The starting design is a 73-residue minibinder with three helices, and its target is a polyketide cyclase from Bradyrhizobium.

Target sequence: MADDNNNIRFSTFLRVDPSADELENLWKHFGPRCYRLVWRTPVPIENRLAFGKVFADRRLEITKSGIDPWRVAFTDFGRSLTVSTVFLGLDHRFVGEGPPLLFETIIFGGEHDLDLSRTSTWEGAEAMHARTVEQLRSLKVVK

Starting binder: MSFLEELFKEYREIMDKIASNYLEENPEEKDPEIIEYQVKRRVMMRLHMDGVPFGEEKIEIAMRILREKIAKR

In silico complex, binder last:
Amino acid sequence: MADDNNNIRFSTFLRVDPSADELENLWKHFGPRCYRLVWRTPVPIENRLAFGKVFADRRLEITKSGIDPWRVAFTDFGRSLTVSTVFLGLDHRFVGEGPPLLFETIIFGGEHDLDLSRTSTWEGAEAMHARTVEQLRSLKVVK
Amino acid sequence: MSFLEELFKEYREIMDKIASNYLEENPEEKDPEIIEYQVKRRVMMRLHMDGVPFGEEKIEIAMRILREKIAKR
Repeated sequence: MADDNNNIRFSTFLRVDPSADELENLWKHFGPRCYRLVWRTPVPIENRLAFGKVFADRRLEITKSGIDPWRVAFTDFGRSLTVSTVFLGLDHRFVGEGPPLLFETIIFGGEHDLDLSRTSTWEGAEAMHARTVEQLRSLKVVK
Repeated sequence: MSFLEELFKEYREIMDKIASNYLEENPEEKDPEIIEYQVKRRVMMRLHMDGVPFGEEKIEIAMRILREKIAKR
């Protein structure tokens, strides 16, 4: 399977050097589809105006309860090394075809600082998180 | 116009503030590659932890603004 890392697209983007206003305008007209969580299932939102309330309700719940319903998992290895996986309310598949990319895992710290992966379902995100954690543990144990 | 547009403007200001704070905290750091990496790291962490749904394009906007600030120092 070919990687989605398209060097031609990346090089073109860097050469164009668009302004902040130009990038904002492109996003305004071609912005991604919005989703909310019903339990652990992403459900498309018909009207982008409704996403504002969904996002605000999520923020209020965090403030009120201290629990973020969009957090899938978090693993702290210590020594400033963490892995964090969350739901994204927007589809991050900006190019190409396939299911929406609605979950994101990022490694913070270590040799793989800022490495990220994305997937489409809560269960996939749990597996992605676990695989990332296992890979990091294997590197530390095997050396 | 839309909530997403307003959210982007809010976070563009937050990203600018992150960059400014980094420069104020680290006035002796002159290496633009180090400055850009550290600011990008702080931005990515903030967006991820807030669950803010911006892709690499919005981070690139912040880094472009940072490049202009570094050039003026």

The binder's first helix lies against the target's W27, F51 and F55, while its second reaches across to the target's V86, I106, F108, D113 and L114. All structures and outcomes here are computed rather than measured. Each variant is built on the incumbent, the best design so far, and compared with it.

Were the binder to carry Y37K/H48V/R64Y, how would it fare? Likely far worse. Binder Y37 hydrogen-bonds to target D113, H48 in the same second helix bonds to target S84 and E104, and third-helix R64 pairs with target D17. Valine cannot make histidine's side-chain bonds, but the variant has no reliable placement and no single mutation can be blamed.

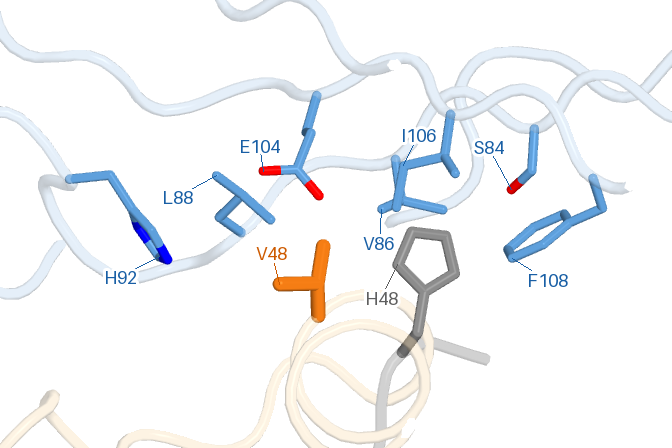
H48V near target S84, V86 and E104, with the old side chain gray, the new one orange and target residues blue. Throughout, dashed lines are the polar contacts of just the one model drawn; only those that persist from model to model count as bonds in the text.

What is the likely effect of F8L/Y11K/Y37E? A loss in predicted binding. In the first helix, binder F8 has no steady contact and Y11 hydrogen-bonds to target R59. The model cannot dock the variant convincingly. Repulsion may contribute, since the mutations would put lysine near target R59 and glutamate near target D113.

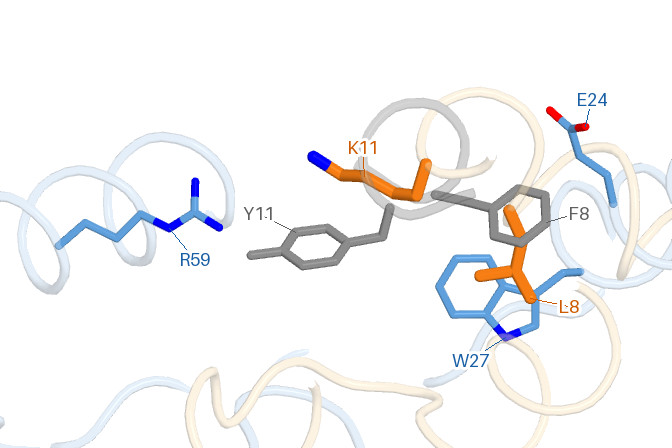
Y11K and F8L, laid onto the earlier pose, with target E24, W27 and R59.

Is R12F neutral for predicted binding? Yes, roughly. This first-helix arginine has no steady partner, whereas phenylalanine rests on target L14. The binder shifts, bringing its P53 and F54 onto target F51 and F30, yet the extra nonpolar contact yields no clear advantage.

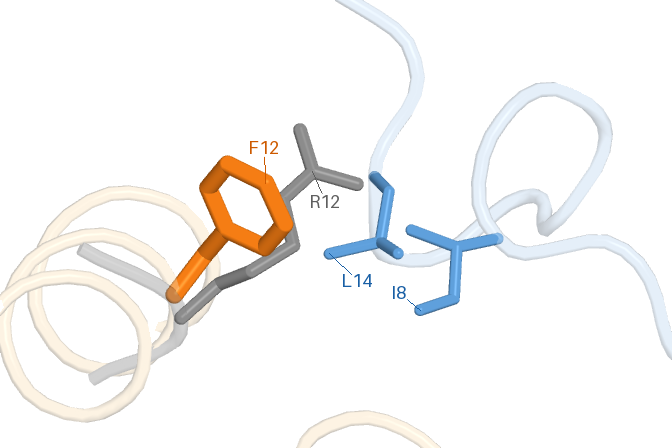
R12F with target I8 and L14, the old binder laid onto the new pose.

In the model, does K9E/R12Q/E56K tighten or loosen the complex? It loosens it. Binder positions 9 and 12 lack steady contacts before and after. In the third helix, E56 grazes target L116 and R118, while K56 grazes target D115 and L116. The pose shifts and binder Y37 stops leaning on target L114, which may explain part of the loss.

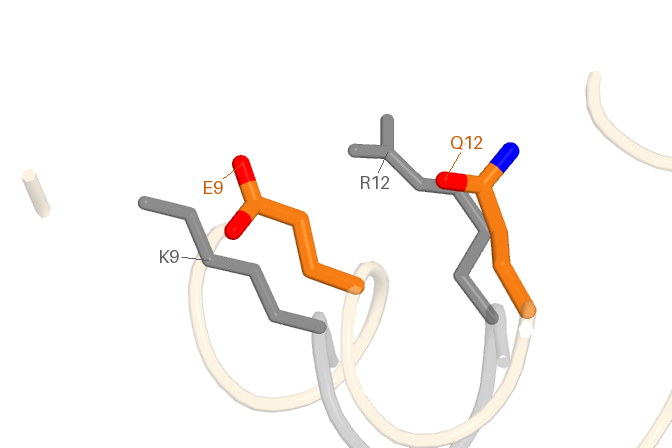
R12Q and K9E, the old binder laid onto the new pose, with no target residue close enough to draw.

Would you expect K9N/R41A/G51E to improve, impair or maintain binding? It likely impairs it severely. Binder R41, in the second helix, forms a salt bridge with target D113 and lies against target L114, and alanine has neither the charge nor the reach for this. Binder K9 has no steady contact, and loop residue G51 only brushes the target. With no dependable pose for the variant, losing R41 is a plausible but unisolated cause.

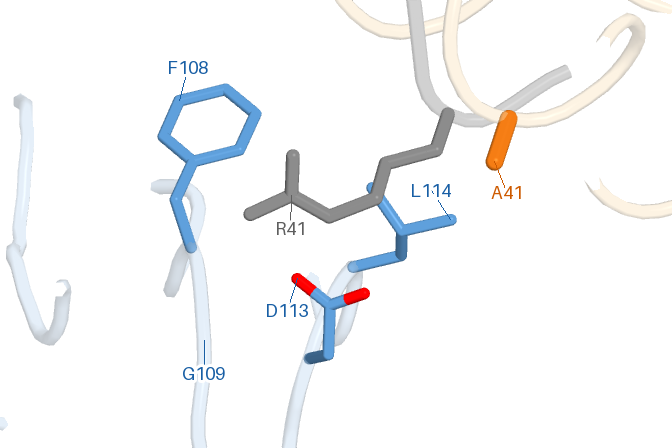
R41A, laid onto the earlier pose, near target D113 and L114.

True or false: E5M would boost predicted affinity. True, it goes up. Binder E5, in the first helix, sits close to the like charge of target E24. Methionine removes that charge and, as the pose shifts, settles against target A20 and L23. Both relieved repulsion and new hydrophobic packing probably help. This variant becomes the incumbent.

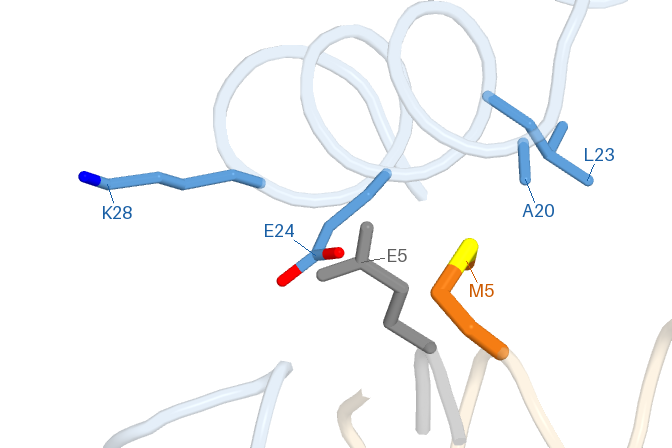
E5M among target A20, L23, E24 and K28.

How would a binder carrying R12N fare against the incumbent? Likely worse. Binder R12 now just grazes target D17, whereas asparagine hydrogen-bonds to the backbone of target V16. The contacts do not explain the decline, and an added hydrogen bond evidently does not guarantee a gain.

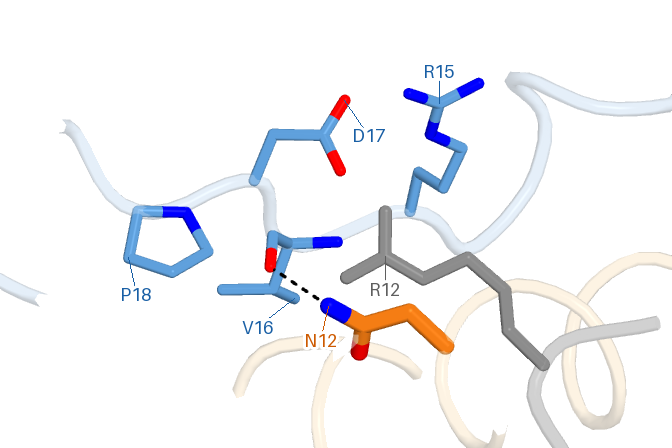
R12N beside target R15, V16, D17 and P18.

What is G51P/E56D/R64Q expected to do? Likely bring a gain in binding. In the binder's loop, proline nestles against target F55 and L88, where glycine made only glancing contact. Binder D56 forms a salt bridge with target R118, whereas E56 had no steady partner. Binder Q64 trades arginine's hydrogen bond to the target's L14 backbone for packing on target V16. Elsewhere, a salt bridge to target R59 passes from binder E10 to D50. The credit cannot be divided, and all three mutations join the incumbent.

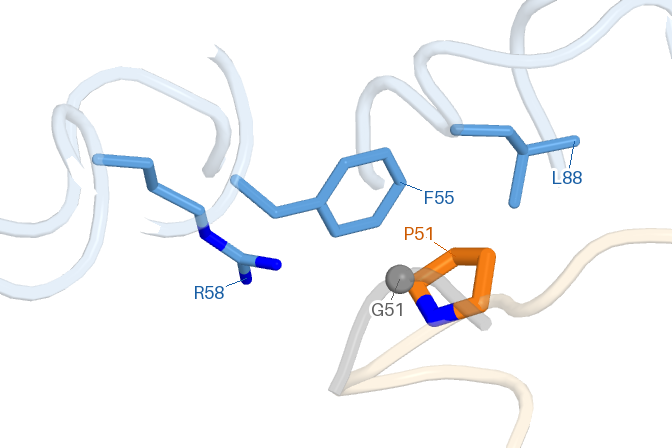
G51P with target F55, R58 and L88, the old binder laid onto the new pose.

Is L7E/R12S/R41M a neutral change in the model? No, it is highly detrimental. In this incumbent, binder R12 bonds to the target's V16 backbone and pairs with target D17, while R41 pairs with target D113. Neither replacement can keep a salt bridge, and L7E would put a charge near target F51, which the leucine lightly touches. Any of these may contribute, as no trustworthy pose emerges.

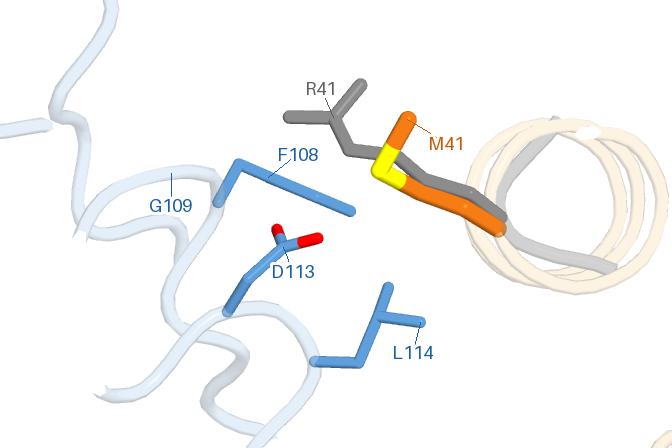
R41M, laid onto the earlier pose, near target F108, D113 and L114.

Does R41T/P53W/K58V tighten or loosen the modelled complex? It loosens it greatly. Binder T41 only skims target D113 and L114, without the salt bridge. Loop residue P53 fits against target W27, P32, F51 and L90, but the bulkier tryptophan merely brushes target L88 and L90. In the third helix, K58V gives up a faint contact with target L14. The changes at 41 and 53 look the likeliest causes.

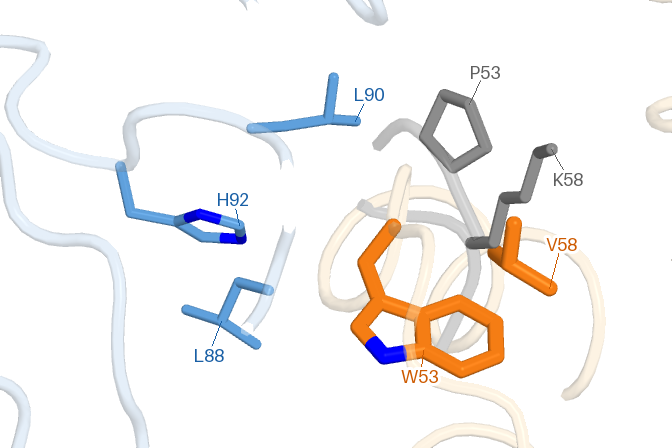
P53W and K58V, the old binder laid onto the new pose, with target L88, L90 and H92.

Is F8Y/P53F/Q64S likely to improve, impair or maintain binding? It likely impairs it. Binder Y8 keeps phenylalanine's contacts with target L14, P18 and L23 and adds hydrogen bonds to the backbone of target L14 and V16. However, binder F53 lacks proline's contact with target P32, S64 no longer reaches target V16, and binder F54 comes away from target F30, G31 and P32. These losses seem to outweigh the new bonds.

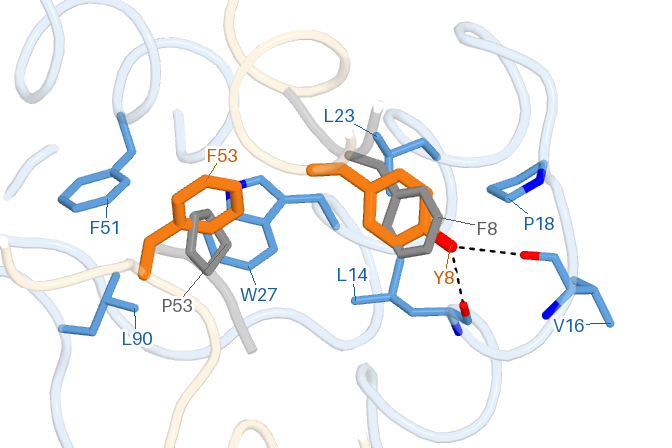
F8Y and P53F among target L14, V16, P18, L23, W27, F51 and L90.

True or false: G55S would raise the computed affinity. False, it falls sharply. Binder G55, at the start of the third helix, has no steady contact, and serine only grazes target H92. Yet the pose shifts, and binder L4 loses target W27 while M5 and F8 lose target L23. Glycine may permit a backbone shape or close approach that serine hinders.

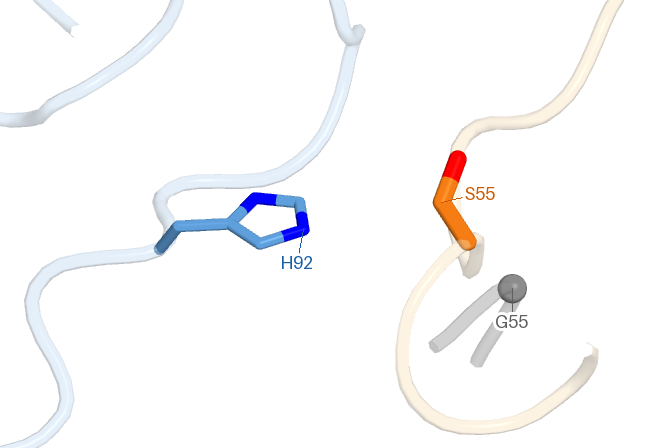
G55S beside target H92.

Were the binder to carry R41N, how would it compare with the incumbent? Likely far worse, with no credible pose. Asparagine is short and uncharged, so it cannot reproduce the salt bridge to target D113 and is poorly suited to covering target L114. This mutation isolates position 41, suggesting that losing the arginine could also account for the earlier declines with alanine, methionine and threonine.

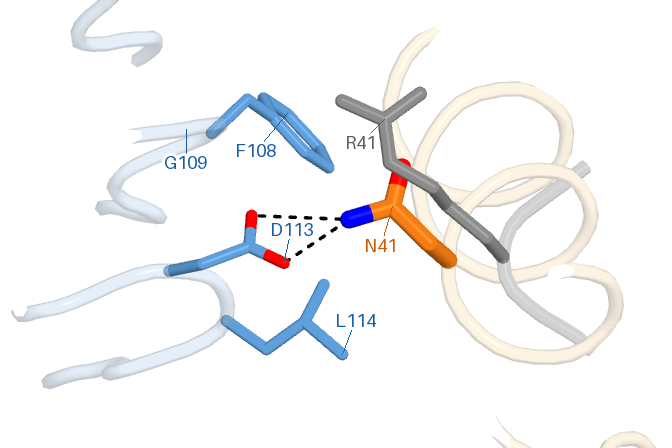
R41N near target F108, G109, D113 and L114.

What is the likely effect of F8N/P53Y/Q64L? A large loss in predicted binding. The binder adopts a different pose, with N8 and L64 making no steady contact and Y53 just touching target P18. Exchanging binder F8's ring for a small polar group probably costs its hydrophobic seat on target L14, P18 and L23, though the other mutations may share the blame.

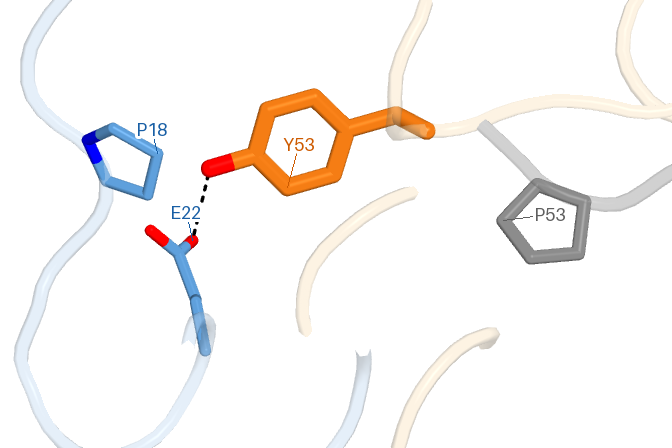
P53Y with target P18 and E22, the old binder laid onto the new pose.

Is M49F/E57Q/L66V neutral as far as modelled binding goes? No, it is beneficial. At the end of the second helix, binder F49 keeps the backbone hydrogen bond to target R58 and swaps methionine's contact with target R71 for target V86 and F108, natural partners for an aromatic ring. In the third helix, Q57 rests on target F94 where E57 met target S11, and position 66 still has no steady contact. Binder F54 also gains target F94, while H48 loses its bond to the target's S84 backbone. Better packing is the probable benefit, and all three mutations are kept together.

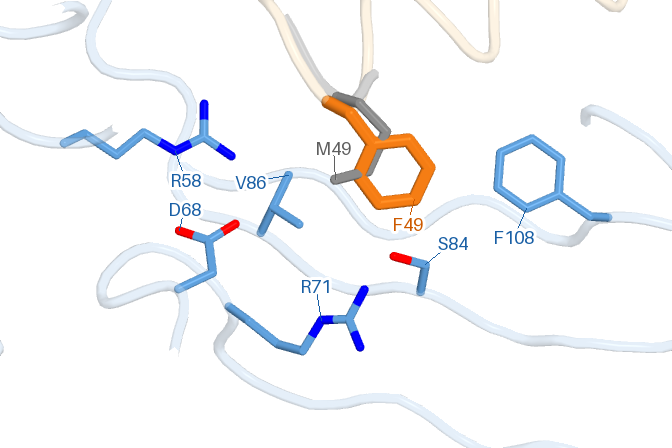
M49F among target R58, R71, V86 and F108.

In the model, does V52A tighten or loosen the complex? It loosens it substantially. Binder V52 barely meets target L90, and alanine barely meets target F55. Elsewhere, binder F3, L7 and P53 lose target L49, F51 and P32 respectively, although R12 gains a salt bridge with target D17. Valine may support the loop's shape, since its direct contact explains little.

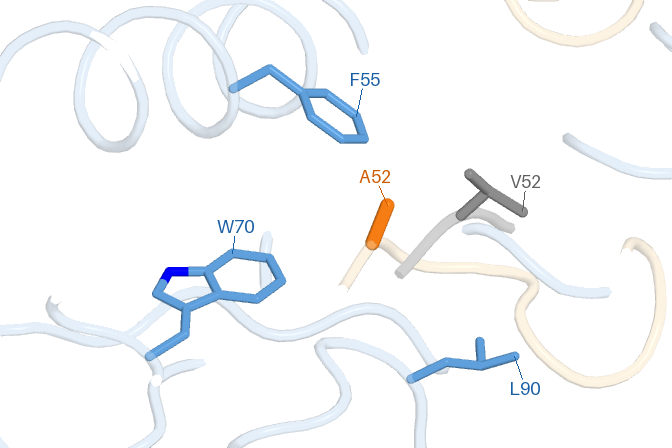
V52A with target F55, W70 and L90.

The best design overall carries E5M/M49F/G51P/E56D/E57Q/R64Q/L66V. Its predicted binding is far better than that of the start, and its interface is modelled with confidence.

Final binder: MSFLMELFKEYREIMDKIASNYLEENPEEKDPEIIEYQVKRRVMMRLHFDPVPFGDQKIEIAMQIVREKIAKR

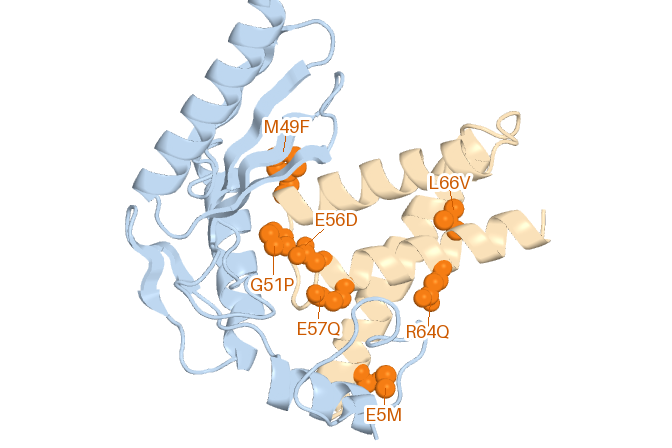
The final complex, with the target pale blue, the binder pale orange and the side chains that differ from the start as orange spheres.

The predictions favor a nonpolar first-helix face, with binder F3, L4, M5, L7 and F8 covering target L14, P18, L23, W27 and F51. On the second helix, they most clearly favor arginine at 41 for target D113 and L114. Binder Y37, H48 and F49 complete that face, though none is tested alone. In the loop, the favored design sets compact prolines at 51 and 53 against target F55 and W27, and F54 against target F30 and F94. Its third helix offers D56 to target R118, and Q57 and Q64 to target F94 and V16.

The predictions argue against an acid at binder position 5, asparagine at 12, and replacing R41, V52 or G55, even though the last two hardly touch the target. Aromatic rings at 53 are also suspect, although they appear only alongside other mutations.